A surface crowded with arginine and lysine is awkward to bind: burying a charge costs energy unless a partner replaces the surrounding water. This site, on a DNA-binding protein from Hyphomicrobiales, mixes such side chains with a glutamate and small nonpolar patches. The binder is an antibody Fv, numbered sequentially along each chain. All structures and outcomes here are model predictions, untested at the bench.

Target: MNEAEKPSSEGTPPACLPAHLDKPRLRREHASEYLDVVFGITIAPATLAKYVTIGGGPEFQKVNRTPLYPRHSLDAWAKKKLGPLIASSSQAG

Starting antibody: VH: EVKLLESGGGLVQPGGSQKLSCAASGFDFDIYWMSWVRQAPGKGLEWIGEIYPTGSEINYTPSLKDKFIISRDNAKNTLYLQMSKVRSEDTALYYCARLYDFRIGYWGQGTTLTVSS VL: DIVMTQAAFSNPVTLGTSASISCRSSKSVLAIDGENDLYWYLQKPGQSPQLLIYQASNRASGVPDRFSSSGSGTDFTLRISRVEAEDVGVYYCAQNLEVPVTFGGGTKLEIK

Backbone model:
């Protein structure tokens, strides 16, 4: 069974996400929390704000000027940030 | 500690122009939306507008759009409000504000503009 | 523009009892993500406003848990349990769903 990469790289959400994170789109503060809870990635909300200006962060949509982060965008960004599972440091790239 | 210090108020004649400044310190100024809010004597709060971290997007109260220009200089950590064609109803205490997800978490002490006939 | 309506004065309260301040918006402030874009500010006498509540129910940093807010859509209530002398001031609600951002007229908290 070769599933070790799938749960880690895709994030394994808790069996029950808090209600404020269990939504299709998240505001920046909740997006930061979601990345921590689901993927173990620590990114401050201020860092996400900087990414909105300079690029390199999760994709978002503006609704009445409010940035909203779709969960699939957070998932995709987190998986790219984490990279694939490797078994030796020589595979680190 | 976050600090916002407004300046440039004072007495202005009707029809005149004035530029207000807000000196910011204690935070990374260039990643925050900033806003101006005013309060006429004995009255409530009135939002003037807001400006994106890079200055590329600016939103205004529509009735003030042609009179007031919000700008920022990120190299100087300074927010500006350029006012033109001022009238007596523009007499107010003008607050500089730092936004976080469009809530105003920090307010300056304000600078008073007085428009007298 | 979304009009925010507040009574100019609260019912006077005795220190240590509860106060309630109402806010009504002319249209729903419920955003597409399920958050209400409603905010509460306190302006103490001679001071700048300070944020109390954001997104209808979240206390800002440093705000005591005796401050709470309830409501959804168009009707919101700020509740202050165990009112203290330092709570005196004018309470403003504001919406941030749409530009222009609009404030209520403010409600002055009075102590008996």
């Amino acid at each position: 069974m070769n599933e070790a990469e799938k749960p880690s790289s895709e994030g394994t959400p808790p069996a029950c996400l808090p209600a404020h994170l269990d939504k299709p789109r998240l505001r920046r503060e909740h997006a930061s929390e979601y990345l921590d809870v689901v993927f173990g990635i620590t990114i401050a909300p201020a860092t996400l704000a900087k990414y909105v200006t300079i690029g390199g962060g999760p994709e978002f949509q503006k609704v009445n000027r409010t940035p909203l982060y779709p969960r699939h965008s957070l998932d995709a960004w987190a998986k790219k940030k984490l990279g694939p599972l490797i078994a030796s440091s020589s595979q680190a790239g | 500690e976050v600090k916002l210090l407004e300046s440039g108020g004072g007495l202005v004649q009707p029809g005149g122009s004035q530029k207000l400044s807000c000196a910011a310190s204690g935070f990374d100024f260039d990643i925050y939306w900033m806003s101006w809010v005013r309060q006429a004597p004995g009255k409530g709060l009135e939002w003037i507008g807001e400006i994106y971290p890079t200055g590329s997007e600016i939103n205004y109260t529509p009735s003030l759009k042609d009179k007031f220009i919000i700008s920022r200089d990120n190299a100087k950590n300074t927010l500006y409000l350029q006012m033109s064609k001022v009238r007596s109803e523009d007499t107010a205490l003008y607050y500089c504000a730092r936004l976080y997800d469009f809530r105003i978490g920090y307010w300056g002490q304000g600078t008073t503009l007085t428009v007298s006939s | 523009d979304i009009v925010m309506t507040q009574a100019a004065f609260s019912n006077p309260v005795t220190l240590g009892t509860s106060a309630s301040i109402s806010c009504r918006s002319s249209k729903s402030v419920l955003a597409i993500d399920g958050e209400n874009d409603l905010y509460w500010y306190l302006q103490k006498p001679g001071q700048s406003p300070q944020l109390l509540i954001y997104q209808a129910s979240n206390r800002a940093s440093g705000v005591p848990d005796r401050f709470s807010s309830s409501g959804s859509g168009t009707d919101f209530t700020l509740r202050i349990s165990r009112v203290e002398a330092e709570d005196v001031g004018v309470y403003y609600c504001a919406q941030n769903l749409e530009v222009p951002v609009t404030f209520g007229g403010g409600t002055k908290l009075e102590i008996k």

Each variant is compared with the reference, the best design so far.

## Variant 1

Q: Heavy-chain Ile31 rests on target Lys50, and heavy-chain Arg103 pairs with Glu29. Light-chain Asp33 engages target Lys23, Arg27 and Leu68. How would you categorise heavy-chain I31Y/R103K plus light-chain D33Y?

A: Strongly affinity-reducing, by prediction. No reliable pose emerges. Tyrosine cannot replace Asp33's salt bridge to Arg27, one plausible cause.

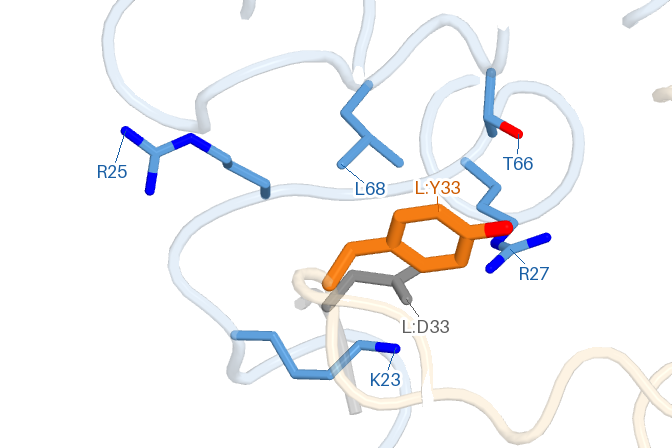
Light-chain D33Y overlaid on the earlier pose near target Lys23, Arg27 and Leu68, with the old side chain gray, the new orange and target residues blue. Only one of the repeated predictions is pictured each time, with dashes for its possible hydrogen bonds; a bond that most other predictions lack is treated as absent in the text.

## Variant 2

Q: Heavy-chain Asp101 pairs with target Arg28, close to the like-charged Glu29. Light-chain Val29 and Ala56 make no steady contact. Is heavy-chain D101G plus light-chain V29L/A56N predicted to bind more strongly?

A: No, it appears far weaker, and its placement is uncertain. Losing Arg28's partner may outweigh any relief from repulsion.

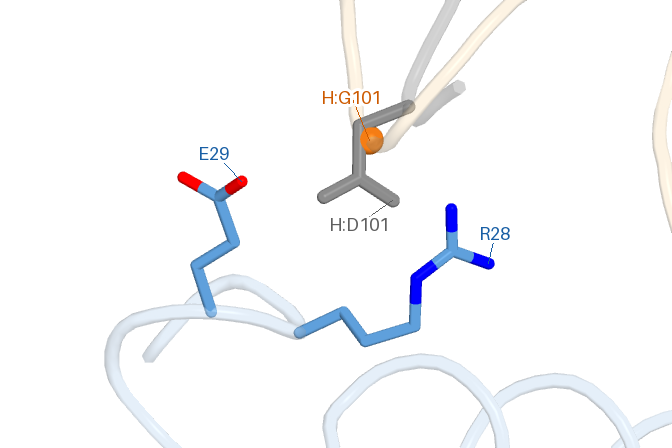
Heavy-chain D101G beside target Arg28 and Glu29.

## Variant 3

Q: Heavy-chain Thr54 grazes target Thr53, while heavy-chain Asp101 and light-chain Asp37 pair with Arg28 and Arg27. Should I expect heavy-chain T54I/D101P plus light-chain D37Y to boost binding?

A: No, expect a steep decline, with no dependable pose. Removing acids from both arginines probably hurts, and proline may distort the loop.

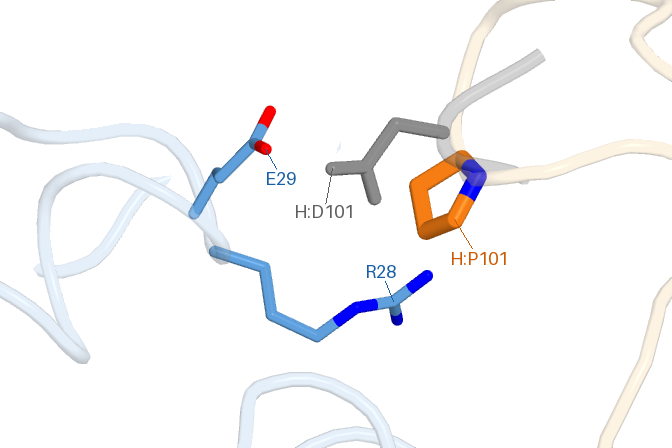
Heavy-chain D101P overlaid on the earlier pose near target Arg28 and Glu29.

## Variant 4

Q: Heavy-chain Ile31 rests on target Lys50, heavy-chain Tyr52 skims Val52 and Thr53, and light-chain Tyr39 brushes Arg27. Where does heavy-chain I31V/Y52M plus light-chain Y39W fall?

A: Affinity-neutral in the model, so the reference stays. Valine keeps the packing, methionine finds no steady contact and tryptophan still only brushes Arg27. Heavy-chain Asp28 gains a salt bridge to target Lys50, without evident net benefit.

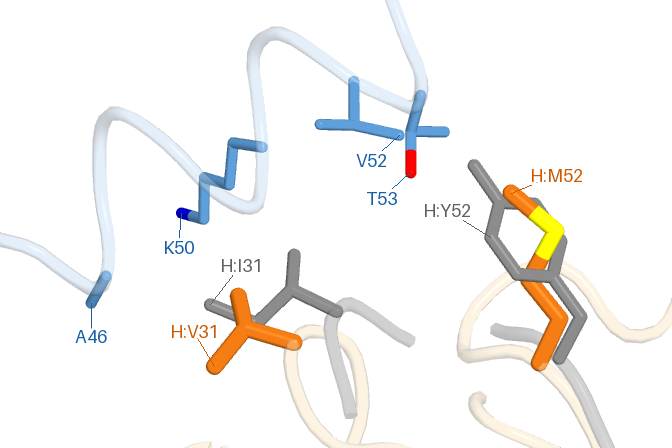
Heavy-chain I31V/Y52M near target Lys50, Val52 and Thr53.

## Variant 5

Q: Heavy-chain Arg103 pairs with target Glu29. Light-chain Ala31 grazes Arg27, and light-chain Asn96 hydrogen-bonds to Arg65. Is heavy-chain R103D plus light-chain A31Q/N96D predicted to bind more strongly?

A: Yes, it appears stronger and becomes the reference. Asp96 keeps a backbone hydrogen bond and adds a salt bridge to Arg65. Gln31 lightly touches target Arg27, Val63 and Thr66, while Asp103 gives up the Glu29 pairing. Extra negative charge plausibly suits this basic surface, though no swap is isolated.

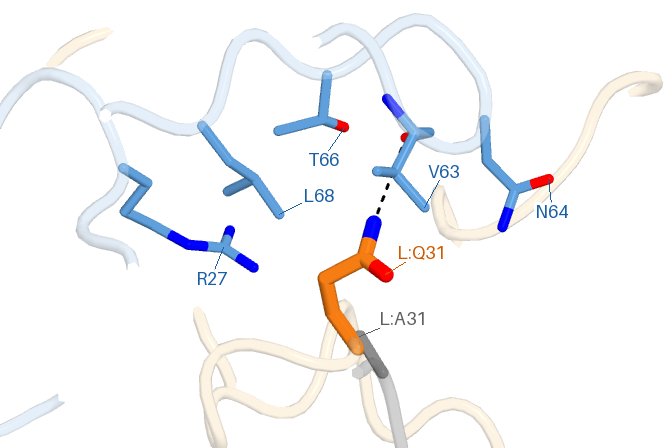
Light-chain A31Q near target Arg27, Val63 and Thr66.

## Variant 6

Q: Light-chain Asp33 holds target Lys23, Arg27 and Leu68. Heavy-chain Tyr52 skims Val52 and Thr53, and light-chain Leu97 skims Asn64. Should I expect a boost from heavy-chain Y52N plus light-chain D33Y/L97Y?

A: No, expect a sharp drop; the model cannot place it confidently. D33Y recurs with different companions, strengthening the suspicion that this acid matters.

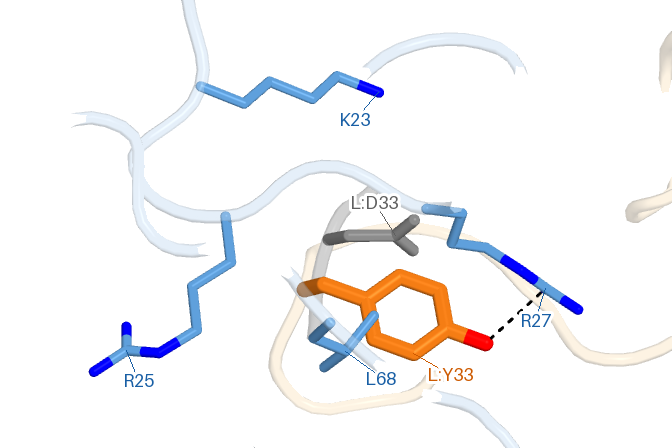
Light-chain D33Y near target Lys23, Arg27 and Leu68.

## Variant 7

Q: Heavy-chain Pro53 packs against target Thr53, and heavy-chain Glu57 pairs with Lys62. Light-chain Glu35 pairs with Lys23 and lies against Arg27 and His30. How would you class heavy-chain P53S/E57G plus light-chain E35D?

A: Heavily affinity-reducing, as computed, with no trustworthy pose. Glycine removes Lys62's partner, and the shorter aspartate may struggle to reach Lys23.

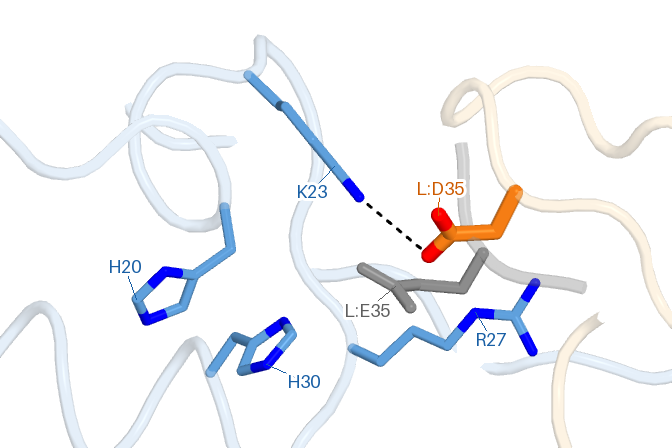
Light-chain E35D near target Lys23, Arg27 and His30.

## Variant 8

Q: Heavy-chain Glu57 pairs with target Lys62. Light-chain Leu97 grazes Asn64, and light-chain Val99 leans on Arg65. Is tighter binding predicted for heavy-chain E57R plus light-chain L97G/V99E?

A: No, it appears weaker. Arg57 makes no steady contact, perhaps repelled by Lys62. Glu99 packs against Arg65 without forming a salt bridge, so proximity alone does not secure a charge pair.

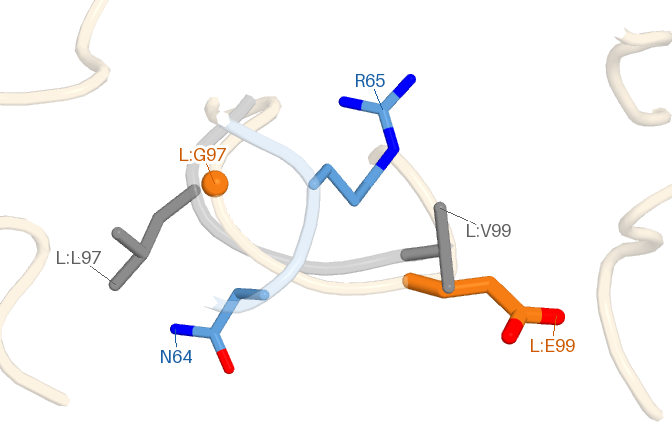
Light-chain L97G/V99E beside target Asn64 and Arg65.

## Variant 9

Q: Heavy-chain Ser56 and Tyr100 have no steady contact in the reference, while heavy-chain Asp101 pairs with target Arg28 near Glu29. Should I expect heavy-chain S56D/Y100H/D101E to boost binding?

A: Yes, a boost is predicted, and all these swaps carry forward. His100 packs against target Arg65 and hydrogen-bonds to its backbone and side chain, a likely contributor. Glu101 keeps Arg28, adds packing against Pro67 and no longer crowds Glu29. Asp56 makes no steady contact.

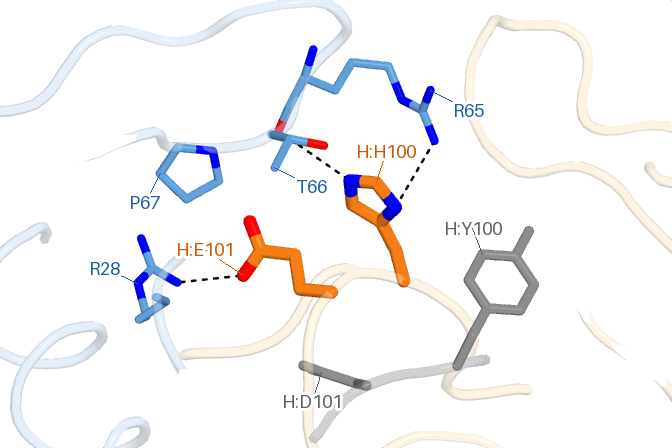
Heavy-chain D101E/Y100H near target Arg28, Arg65 and Pro67, with the old binder overlaid on the new pose.

## Variant 10

Q: Heavy-chain His100 hydrogen-bonds to target Arg65. Light-chain Asp37 pairs with Arg27, and light-chain Leu97 skims Asn64 and Arg65. How would you categorise heavy-chain H100F plus light-chain D37E/L97V?

A: Strongly affinity-reducing in the model. Glu37 keeps its salt bridge and Val97 gains a backbone hydrogen bond to Asn64, but Phe100 loses hold of Arg65. Its ring lacks histidine's hydrogen-bonding nitrogens, the likeliest explanation.

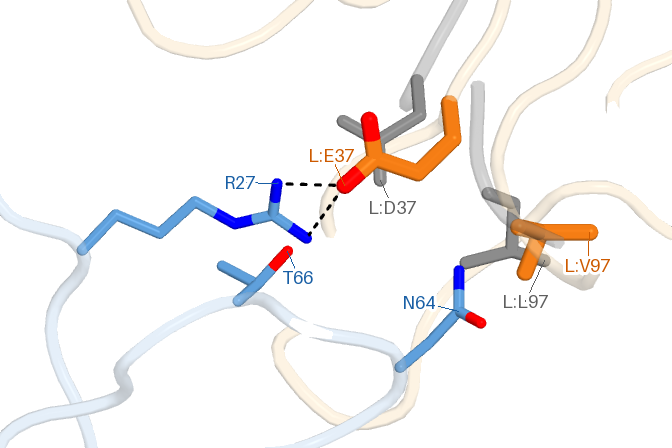
Light-chain D37E/L97V near target Arg27 and Asn64.

## Variant 11

Q: In the reference, heavy-chain Asp28 pairs with target Lys50, heavy-chain Tyr32 grazes Ala46, and heavy-chain Glu101 engages Arg28 and Pro67. Is heavy-chain D28I/Y32F/E101D predicted to bind more strongly?

A: Yes, it appears stronger and takes over as the reference. Asp101 keeps glutamate's contacts, while Ile28 and Phe32 make no steady ones. Backbone hydrogen bonds appear from heavy-chain Asp103 to target Glu29 and light-chain Asp96 to target Arg65. The loops may sit better, but the swapped residues' own contacts do not explain the gain.

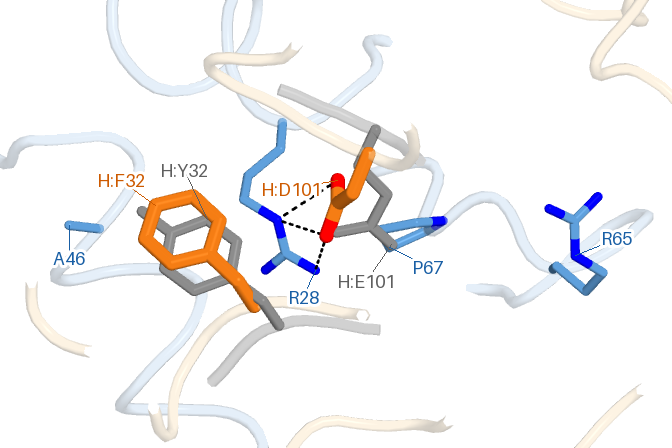
Heavy-chain E101D/Y32F near target Arg28, Ala46 and Pro67.

## Variant 12

Q: Heavy-chain Ile104 has no steady contact. Light-chain Ile32 nestles against target Val63 and Leu68, and light-chain Leu97 skims Asn64 and Arg65. Should I expect a boost from heavy-chain I104G plus light-chain I32F/L97T?

A: No, expect a large decline. Phe32 keeps Val63 but loses Leu68. Heavy-chain His100 loses its bond to target Arg65's backbone, and heavy-chain Phe102 slips off target Ala46 and Ala49, suggesting that glycine loosens their loop.

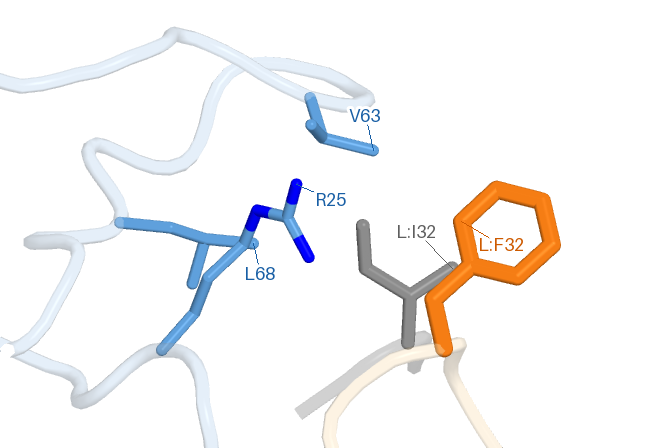
Light-chain I32F near target Val63 and Leu68.

## Variant 13

Q: Heavy-chain Glu50 pairs with target Arg65, and heavy-chain Asp103's backbone bonds to Glu29. Light-chain Leu97 skims Asn64 and Arg65. Where does heavy-chain E50A/D103H plus light-chain L97T fall?

A: Severely affinity-reducing, by prediction. Ala50 hardly reaches Arg65, and His103 merely brushes target Arg27. Heavy-chain His100 also loses Arg65, and new contacts there from heavy-chain Asn59 apparently cannot compensate. Glu50 may help position that arginine.

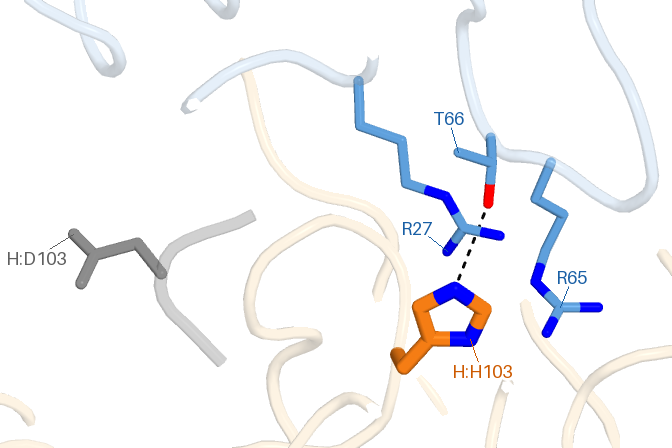
Heavy-chain D103H near target Arg27 and Arg65, with the old binder overlaid on the new pose.

## Variant 14

Q: Light-chain Asp33 and Asp37 pair with target Arg27, and light-chain Asp96 with Arg65. Is light-chain D33P/D37P/D96S predicted to bind more strongly?

A: No, it appears much weaker, with no convincing pose. Every swap removes an arginine's partner, and the prolines may also reshape their loop.

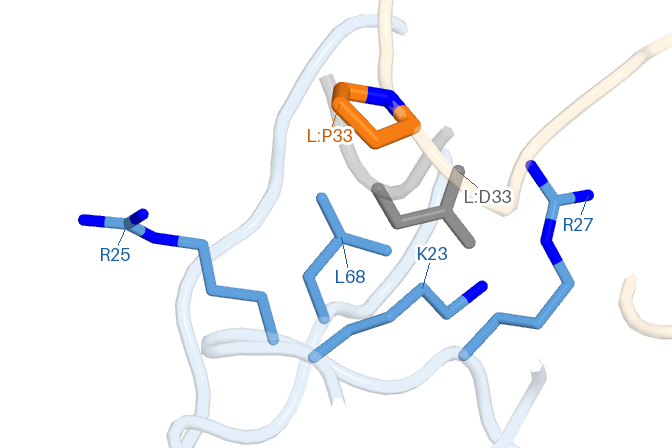
Light-chain D33P overlaid on the earlier pose near target Lys23, Arg27 and Leu68.

## Variant 15

Q: Heavy-chain Ile31 rests on target Ala46 and Lys50, while light-chain Asp33 and Asp37 share Arg27. Should I expect heavy-chain I31L plus light-chain D33F/D37A to boost binding?

A: No, expect a steep fall and an unresolved pose. Nonpolar replacements cannot balance Arg27's charge, which probably matters more than the conservative leucine swap.

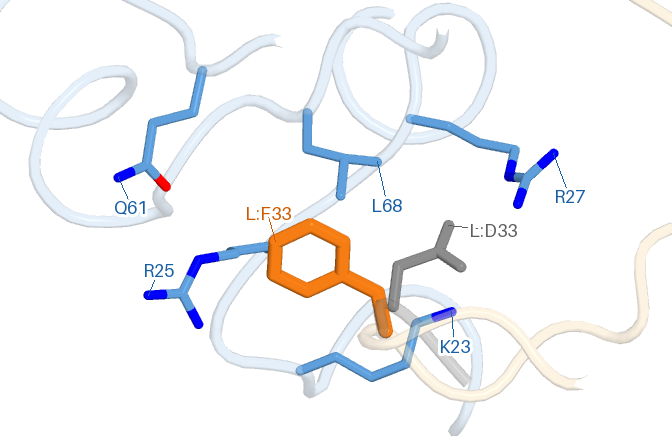
Light-chain D33F overlaid on the earlier pose near target Lys23, Arg27 and Leu68.

## Variant 16

Q: Heavy-chain Tyr52 grazes target Val52 and Lys62, and heavy-chain Asp101 engages Arg28 and Pro67. Heavy-chain Phe102 covers target Arg28, Glu29, Pro45, Ala46 and Ala49. How would you class heavy-chain Y52L/D101G/F102V?

A: Strongly affinity-reducing, as modelled. Leu52 only grazes Lys62, Gly101 forfeits the salt bridge, and the smaller Val102 misses both alanines. Lost charge pairing and lost packing probably both contribute.

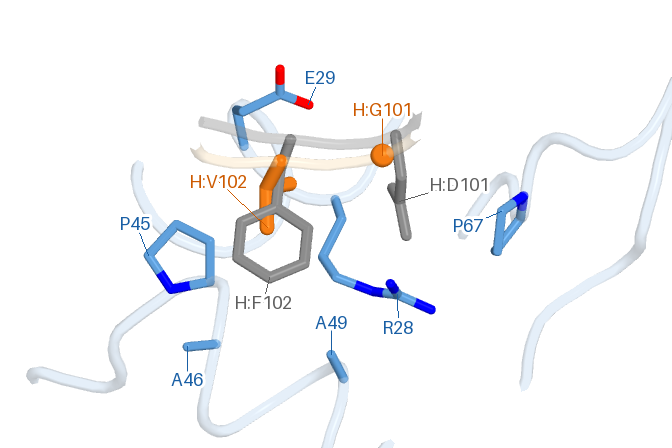
Heavy-chain F102V/D101G near target Arg28, Pro45, Ala46 and Ala49.

## What the target wants

Variant 11 is the overall best, predicted to bind far better than the start, with a confidently modelled interface. It carries heavy-chain D28I/Y32F/S56D/Y100H/R103D and light-chain A31Q/N96D.

Final antibody: VH: EVKLLESGGGLVQPGGSQKLSCAASGFIFDIFWMSWVRQAPGKGLEWIGEIYPTGDEINYTPSLKDKFIISRDNAKNTLYLQMSKVRSEDTALYYCARLHDFDIGYWGQGTTLTVSS VL: DIVMTQAAFSNPVTLGTSASISCRSSKSVLQIDGENDLYWYLQKPGQSPQLLIYQASNRASGVPDRFSSSGSGTDFTLRISRVEAEDVGVYYCAQDLEVPVTFGGGTKLEIK

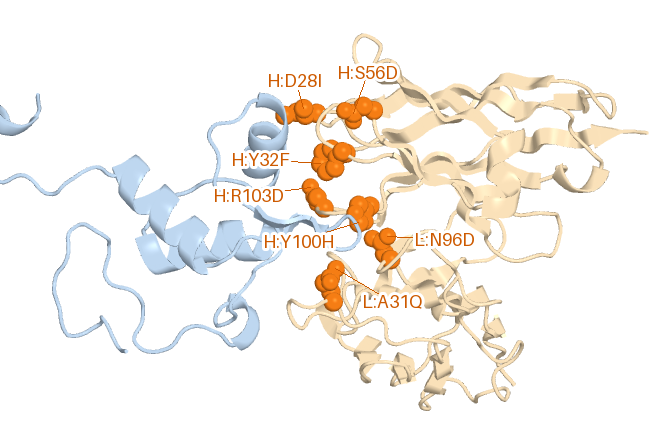
The final complex, target pale blue and binder pale orange, with side chains that differ from the start as orange spheres.

Swaps always came in groups, so individual roles are inferred. The predictions favor well-placed acids: light-chain Asp33 and Asp37 for target Arg27, light-chain Glu35 for Lys23, heavy-chain Glu57 for Lys62, and aspartate or glutamate at heavy-chain 101 for Arg28. Target Arg65 is best served by heavy-chain Glu50 and light-chain Asp96, with heavy-chain His100 supplying hydrogen bonds.

They also favor fitted nonpolar side chains: heavy-chain Phe102 across target Pro45, Ala46 and Ala49, and light-chain Ile32 against target Val63 and Leu68. They argue against neutralising or reversing those acids, shrinking Phe102, or putting glycine or proline into the third heavy-chain loop.